Engineer: The target is bacterial tRNA-specific adenosine deaminase: MQFDDRYFMREAIREGRKALQNGDVPVGAVVVLDARIIGRGHNQVELLKDPTAHAEMIAITSACATVGEKWLYDATLYVTVEPCSMCAGASVLARLKRLVYGVQDIKTGAHSSLFNLLNDPRLNHQIEVTPGVARDECAALMLEFFQSLRQKNDK

The starting minibinder has 64 residues: MPRRRFEDLSPEEQERRRRIVRAIREVAREYAGYEFDEELNFEDEEIYESLLNFLYSILERHFQ

Predicted complex (target, then binder):
Amino acid sequence: MQFDDRYFMREAIREGRKALQNGDVPVGAVVVLDARIIGRGHNQVELLKDPTAHAEMIAITSACATVGEKWLYDATLYVTVEPCSMCAGASVLARLKRLVYGVQDIKTGAHSSLFNLLNDPRLNHQIEVTPGVARDECAALMLEFFQSLRQKNDK
Amino acid sequence: MPRRRFEDLSPEEQERRRRIVRAIREVAREYAGYEFDEELNFEDEEIYESLLNFLYSILERHFQ
């Protein structure tokens, strides 16, 4: 059975939706190795009161625990929004092979927007980046957050 | 990254994008007090990407 990038991005979207119940911005991530999801995460900044509890950080930690290694050389990270500089740095430290994201983050994004940390040739590791996968579906997830706020206020 | 033109999207994809644009207009009114021009050509990919960037900027400013 063959799964493509859109399939795994939809899995990341499913993870991100879990953040809504905690009032967190719905960012989701999965780490994939050999067509298997080995790590999952969703934004938990509000839940944990931890500004580093991003979907990517949690998914990378989970993946490393699953494989029993600190490096994820052949793995791909799927995340619904362009990673910030913290998560891009974590992805390089984890030696990820690829990173796939949906919606661009112009102000804090670390791929093509503010910085280019994911494939900066001065670093000891570079990551292949595929932007814009399932972009509209990822944007719709962000809009679910705003819808949940309106329903709360209407009640 | 190559982008498909709006008219090359499936009917389902086109309708999803229309719903996204409508929802962005609502968010802009509510959180920024801003009304986009009704004739805004969201079928233009650069304009649509600007709308997505605008949506995320509201999220960043107000909720992160």
């Amino acid at each position: 059975m063959q799964f493509d990038d859109r399939y795994f991005m939809r899995e990341a979207i499913r993870e991100g939706r879990k953040a809504l119940q905690n009032g967190d911005v719905p960012v989701g991530a999965v780490v994939v190795l050999d067509a298997r999801i080995i790590g999952r995460g969703h934004n938990q900044v509000e839940l944990l009161k931890d500004p580093t509890a991003h979907a990517e950080m949690i998914a990378i930690t989970s993946a490393c625990a699953t494989v029993g290694e600190k490096w994820l050389y052949d793995a791909t990270l799927y995340v619904t929004v362009e990673p910030c500089s913290m998560c891009a740095g974590a992805s390089v430290l984890a030696r990820l092979k690829r990173l796939v994201y949906g919606v661009q983050d112009i102000k804090t994004g670390a791929h093509s927007s503010l910085f280019n940390l994911l494939n900066d040739p001065r670093l000891n590791h570079q990551i292949e980046v595929t932007p814009g996968v399932a972009r509209d579906e990822c944007a719709a997830l962000m809009l679910e957050f705003f819808q949940s706020l309106r329903q709360k206020n209407d009640k | 990254m190559p982008r498909r033109r709006f008219e090359d999207l499936s009917p389902e994809e086109q309708e999803r994008r229309r719903r996204i644009v409508r929802a962005i207009r609502e968010v802009a009114r509510e959180y920024a007090g801003y009304e986009f021009d009704e004739e805004l050509n969201f079928e233009d990919e650069e304009i649509y990407e600007s709308l997505l960037n605008f949506l995320y900027s509201i999220l960043e400013r107000h909720f992160q």

Where does it sit?

Analyst: Its two helices lie against a target helix whose hydrophobic Met142, Leu143 and Phe146 are flanked by charged Arg135, Asp136 and Arg150. Binder helix 2 also reaches the target loop around Ile106. All structures and binding effects here are computed estimates that await experimental testing.

Engineer: What does p.Glu49Thr + p.Asn53Ser do?

Analyst: Predicted affinity rises sharply. On helix 2, Glu49 only grazes target Gln104 and Arg135, whereas threonine packs against the first and hydrogen-bonds to the second. Ser53 keeps the contact with target Ile106 and adds a hydrogen bond to its backbone. Shorter polar side chains seem to fit here. This design becomes the reference, the base for further changes.

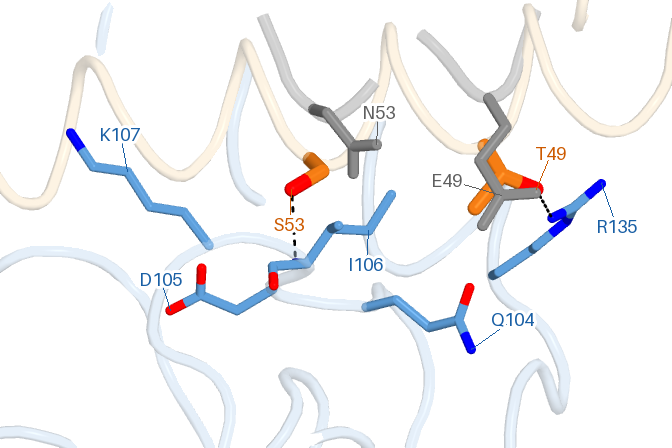
Binder p.Glu49Thr + p.Asn53Ser near target Gln104, Ile106 and Arg135, with old side chains gray, new ones orange and target residues blue. Only one of the repeated predictions is pictured each time, with dashes for its possible hydrogen bonds; a bond that most other predictions lack is treated as absent in the text.

Engineer: And p.Arg16Phe + p.Tyr31Glu + p.Leu55Ile?

Analyst: Computed binding goes far down. Phe16 trades a salt bridge with target Glu137 for packing, and Glu31 puts a charge against target Phe146. Ile55 retains target Leu143 but loses Met142 and Phe146. Any of these could contribute.

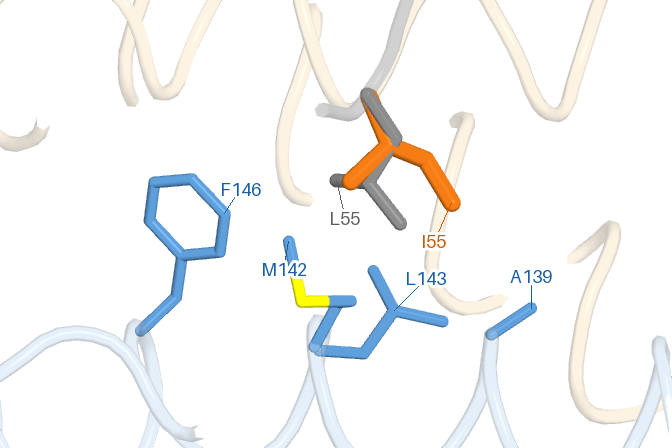
Binder p.Leu55Ile beside target Met142, Leu143 and Phe146.

Engineer: What about p.Thr49Ile + p.Ser50Trp + p.Glu60Phe?

Analyst: The modelled interface deteriorates badly, leaving no reliable placement. Hydrophobic replacements cannot reproduce the hydrogen bonds from Thr49 and Glu60 to target Arg135 and Thr108, which may be why.

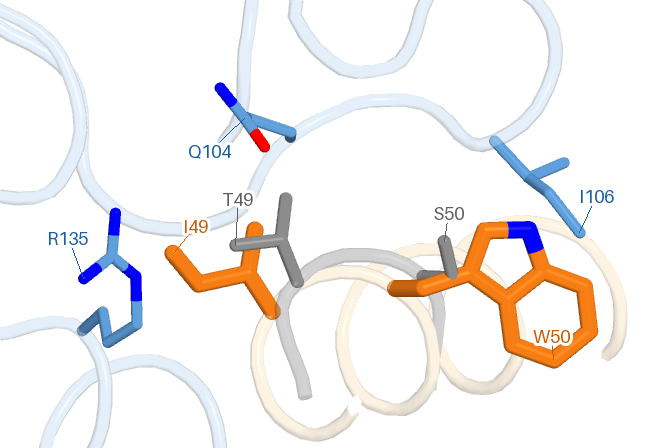
Binder p.Thr49Ile + p.Ser50Trp near target Gln104, Ile106 and Arg135.

Engineer: How does p.Arg17Lys + p.Leu55Val + p.Phe63Met fare?

Analyst: Predicted affinity falls steeply, and the binder's position becomes uncertain. In the reference, Arg17 pairs with target Asp136, Leu55 covers the hydrophobic patch, and Phe63 meets target Phe145 and Leu149. Charge and hydrophobicity are preserved, so shape probably matters.

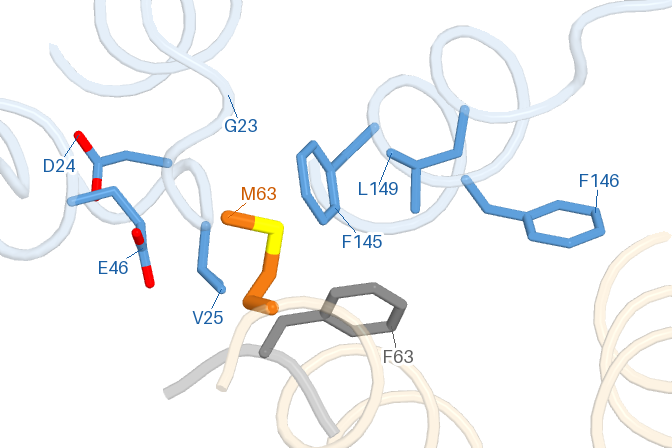
Binder p.Phe63Met near target Val25, Phe145 and Leu149.

Engineer: And p.Arg16Lys + p.Val27Ala + p.Glu30Gln?

Analyst: Predicted binding is greatly reduced. Helix 1 loses the salt bridges from Arg16 to target Glu137 and from Glu30 to target Arg150. Ala27 still touches target Phe146, though alanine offers less surface.

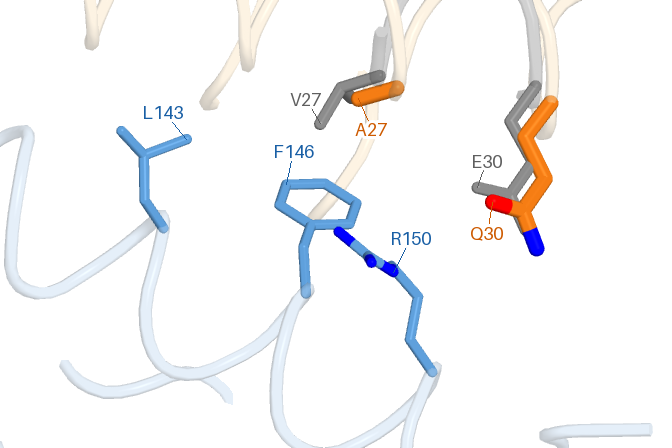
Binder p.Val27Ala + p.Glu30Gln near target Phe146 and Arg150.

Engineer: What follows from p.Arg17Asn + p.Glu45Lys?

Analyst: It is expected to hurt considerably, and no dependable arrangement emerges. Arg17 and Glu45 form salt bridges with target Asp136 and Arg135. Asparagine removes one charge and lysine reverses the other, presumably spoiling that match.

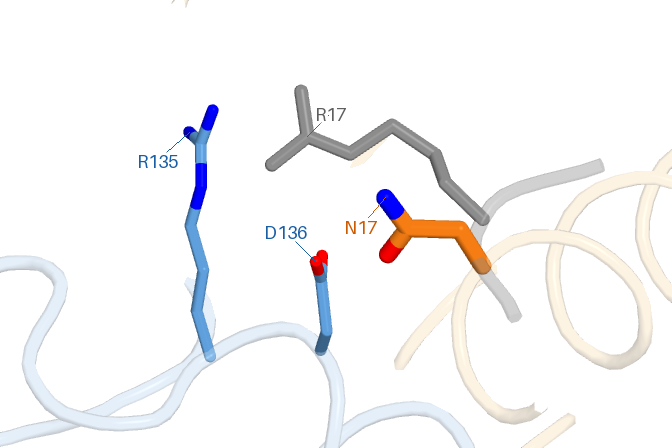
Binder p.Arg17Asn, overlaid on the reference pose, near target Arg135 and Asp136.

Engineer: What about p.Arg3Gln + p.Glu26Val + p.Leu52Lys?

Analyst: Computed binding goes down sharply, with the new contacts unresolved. Leu52 rests against target Arg135 and Ala139, so lysine might bring like charges together. It cannot be blamed alone, since loop residue Arg3 also lies near target Arg135, and Glu26 skims target Arg150.

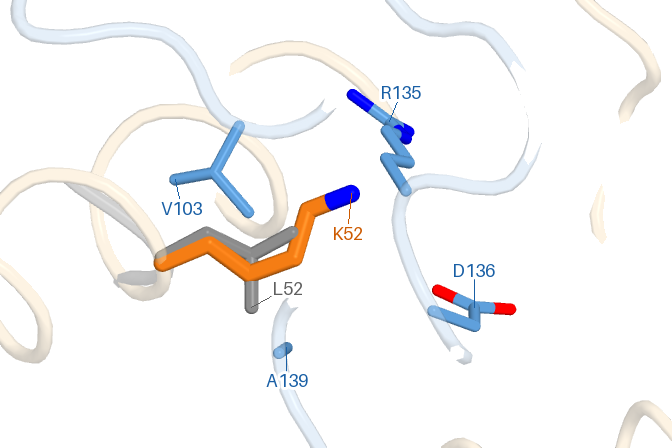
Binder p.Leu52Lys, overlaid on the reference pose, near target Arg135 and Ala139.

Engineer: And p.Ile20Arg + p.Tyr48Ala + p.Glu60Asp?

Analyst: Predicted affinity falls a long way, and docking is unclear. Arginine adds charge where Ile20 meets target Asp136 and Leu143. Alanine removes the Tyr48 side chain, which lies against target Arg135 and hydrogen-bonds to Asp136. The shorter Asp60 may miss target Thr108.

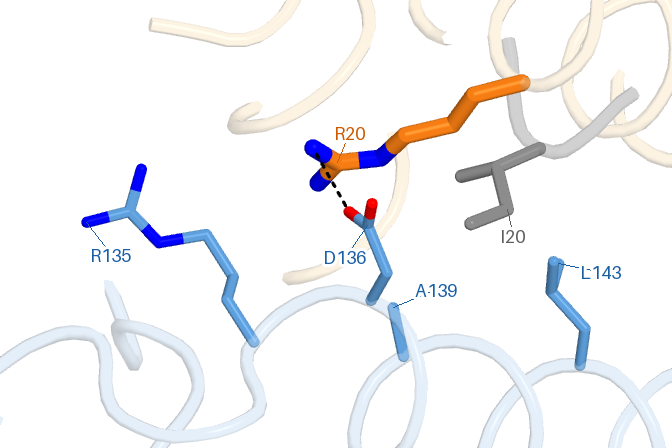
Binder p.Ile20Arg near target Asp136, Ala139 and Leu143.

Engineer: How about p.Arg16Tyr + p.Leu55Thr?

Analyst: The modelled interface deteriorates severely, without a trustworthy pose. Tyrosine cannot replace Arg16's salt bridge to target Glu137, and small, polar threonine probably covers target Met142, Leu143 and Phe146 less well than leucine.

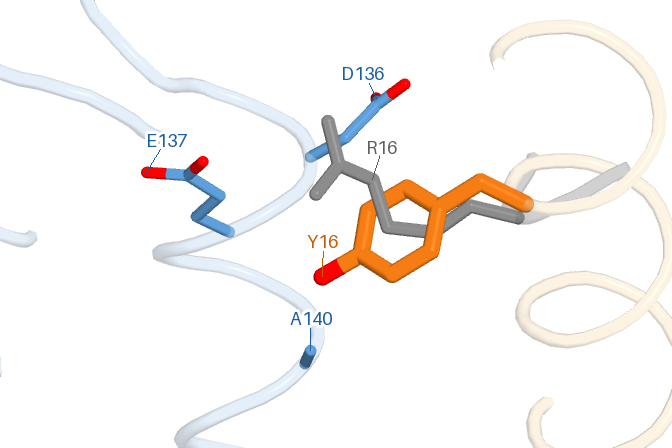
Binder p.Arg16Tyr near target Asp136, Glu137 and Ala140.

Engineer: What does p.Ile24Leu + p.Glu30Gln + p.Glu45Gln give?

Analyst: Predicted binding is much reduced, and placement is doubtful. Ile24 only brushes target Leu143, so the likelier cause is neutralizing the glutamates that pair with target Arg150 and Arg135.

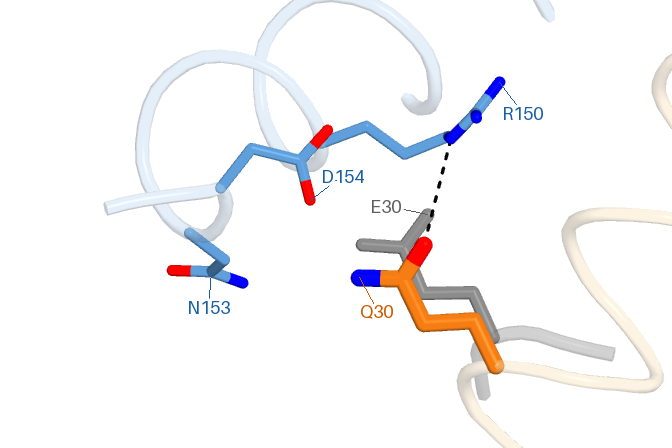
Binder p.Glu30Gln beside target Arg150.

Engineer: And p.Glu26Tyr + p.Thr49Arg + p.Tyr56Lys?

Analyst: These should hurt badly, according to the prediction, which settles on no clear complex. Tyr56 nestles against target Val81, Asp105 and Met142, and lysine lacks its ring. Arg49 could repel target Arg135, threonine's hydrogen-bond partner. Glu26 has little contact to lose.

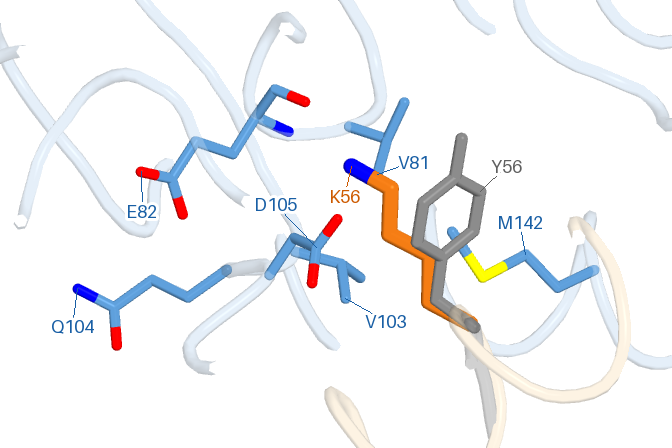
Binder p.Tyr56Lys, overlaid on the reference pose, near target Val81, Asp105 and Met142.

Engineer: What about p.Arg17Leu + p.Leu59Arg + p.Phe63Tyr?

Analyst: Computed binding goes down heavily, and the geometry is uncertain. Leu17 cannot pair with target Asp136. Arginine would put charge where Leu59 meets target Val25, Met142, Phe145 and Phe146, while Tyr63 adds a hydroxyl near the same hydrophobic surface.

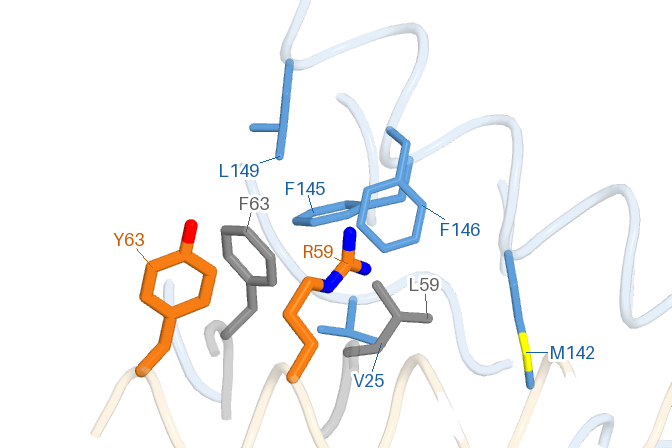
Binder p.Leu59Arg + p.Phe63Tyr, overlaid on the reference pose, near target Val25, Phe145 and Phe146.

Engineer: And p.Met1Arg + p.Leu59Ala?

Analyst: Predicted binding is essentially unchanged, so the reference stays. Neither residue at binder position 1 makes steady contact. Ala59 loses target Phe145 but keeps Val25, Met142 and Phe146, while binder Leu52 loses target Ala139. A small nonpolar residue apparently suffices at 59.

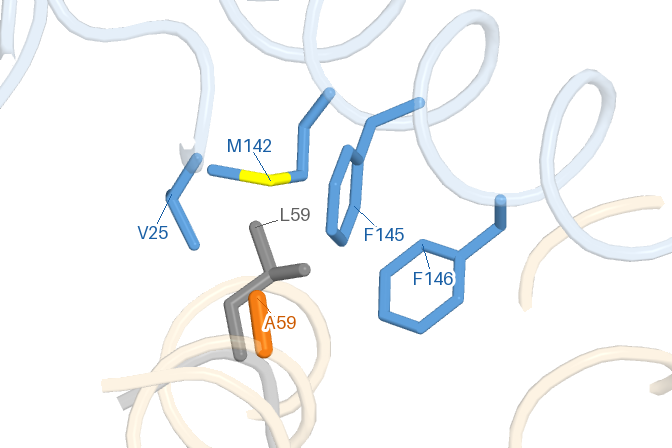
Binder p.Leu59Ala near target Val25, Met142, Phe145 and Phe146.

Engineer: How does p.Arg3Tyr + p.Leu52Tyr + p.Leu59Phe fare?

Analyst: Predicted affinity falls sharply, with no convincing fit. Aromatic rings may crowd the spaces Leu52 fills by target Ala139 and Leu59 fills by target Met142, though the loop change at binder position 3 could contribute.

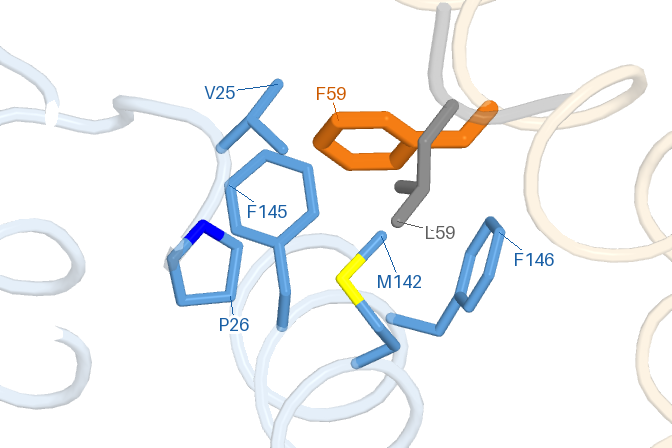
Binder p.Leu59Phe near target Val25, Met142 and Phe145.

Engineer: What about p.Tyr31Ile + p.Ser50Val + p.Phe63Val?

Analyst: The modelled interface deteriorates greatly, and its contacts cannot be read reliably. Tyr31 leans on target Phe146, and Phe63 on target Phe145 and Leu149, so smaller replacements may fall short. Ser50 hardly reaches target Ile106 to begin with.

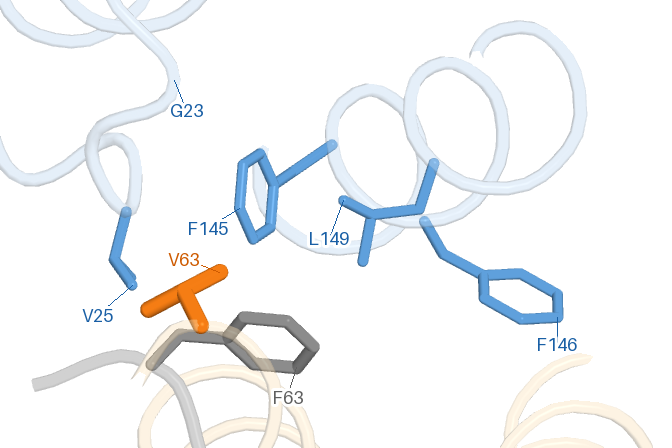
Binder p.Phe63Val near target Phe145, Phe146 and Leu149.

Engineer: And p.Glu46Asp + p.Thr49Asp + p.Ser50Glu?

Analyst: Computed binding goes up. Asp49 replaces threonine's hydrogen bond to target Arg135 with a salt bridge, giving up its packing on Gln104. Glu50 now rests against target Ile106, and binder Arg3 against target Arg135. Binder position 46 has no steady contact either way. A short acid plausibly suits that arginine, but no change is isolated. This design becomes the reference.

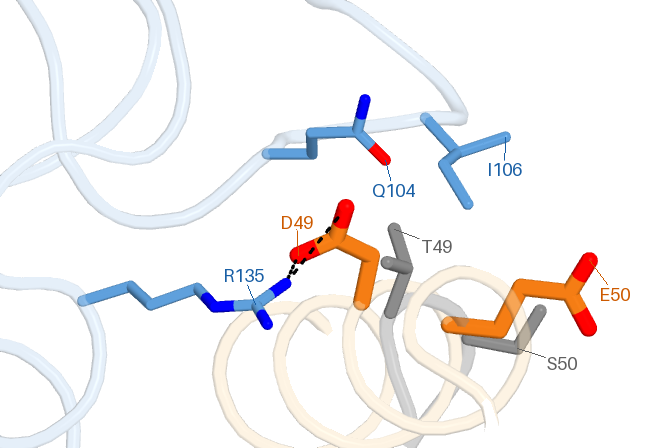
Binder p.Thr49Asp + p.Ser50Glu near target Gln104, Ile106 and Arg135.

Engineer: What does p.Gly33Glu + p.Glu60Arg do?

Analyst: Predicted binding is reduced. The contacts don't explain it, since Arg60 turns a like-charge approach to target Asp105 into a salt bridge. Binder position 33 makes no steady contact, though losing glycine might strain its loop.

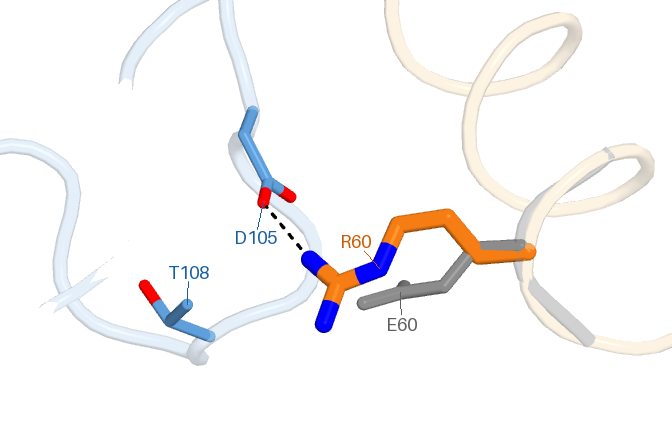
Binder p.Glu60Arg near target Asp105 and Thr108.

Engineer: Which design is best overall?

Analyst: The one carrying p.Glu46Asp + p.Glu49Asp + p.Ser50Glu + p.Asn53Ser relative to the start. Its predicted binding is greatly improved, with a confidently modelled interface: MPRRRFEDLSPEEQERRRRIVRAIREVAREYAGYEFDEELNFEDEDIYDELLSFLYSILERHFQ

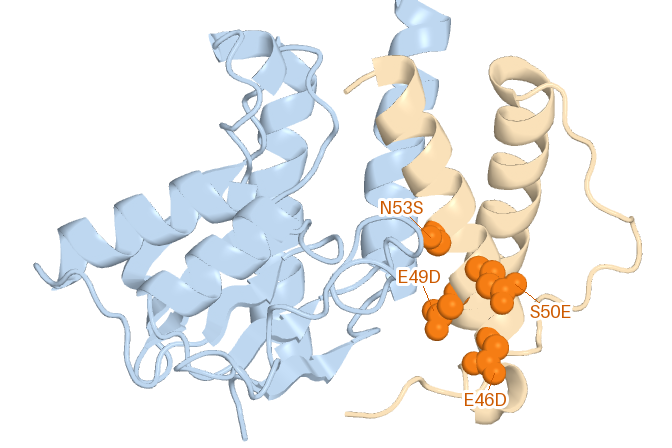
The final complex, with the target pale blue, the binder pale orange and side chains that differ from the start as orange spheres.

Engineer: So what does this target want?

Analyst: The predictions favor a hydrophobic center, with binder Ile20, Leu52 and Leu55 against the target helix, aromatics at 31, 56 and 63, and leucine or alanine at 59. Around it they favor matched charges: binder Arg16 and Arg17 for target Glu137 and Asp136, binder Glu30 for target Arg150, and binder Glu45 and Asp49 for target Arg135. Binder Glu50 and the small, hydrogen-bonding Ser53 suit the target's Ile106 loop.

They disfavor removing those salt bridges, adding charge or bulk to the center, shrinking the aromatics, and placing beta-branched residues at 55. Because the changes come in groups, each single-position preference remains an inference.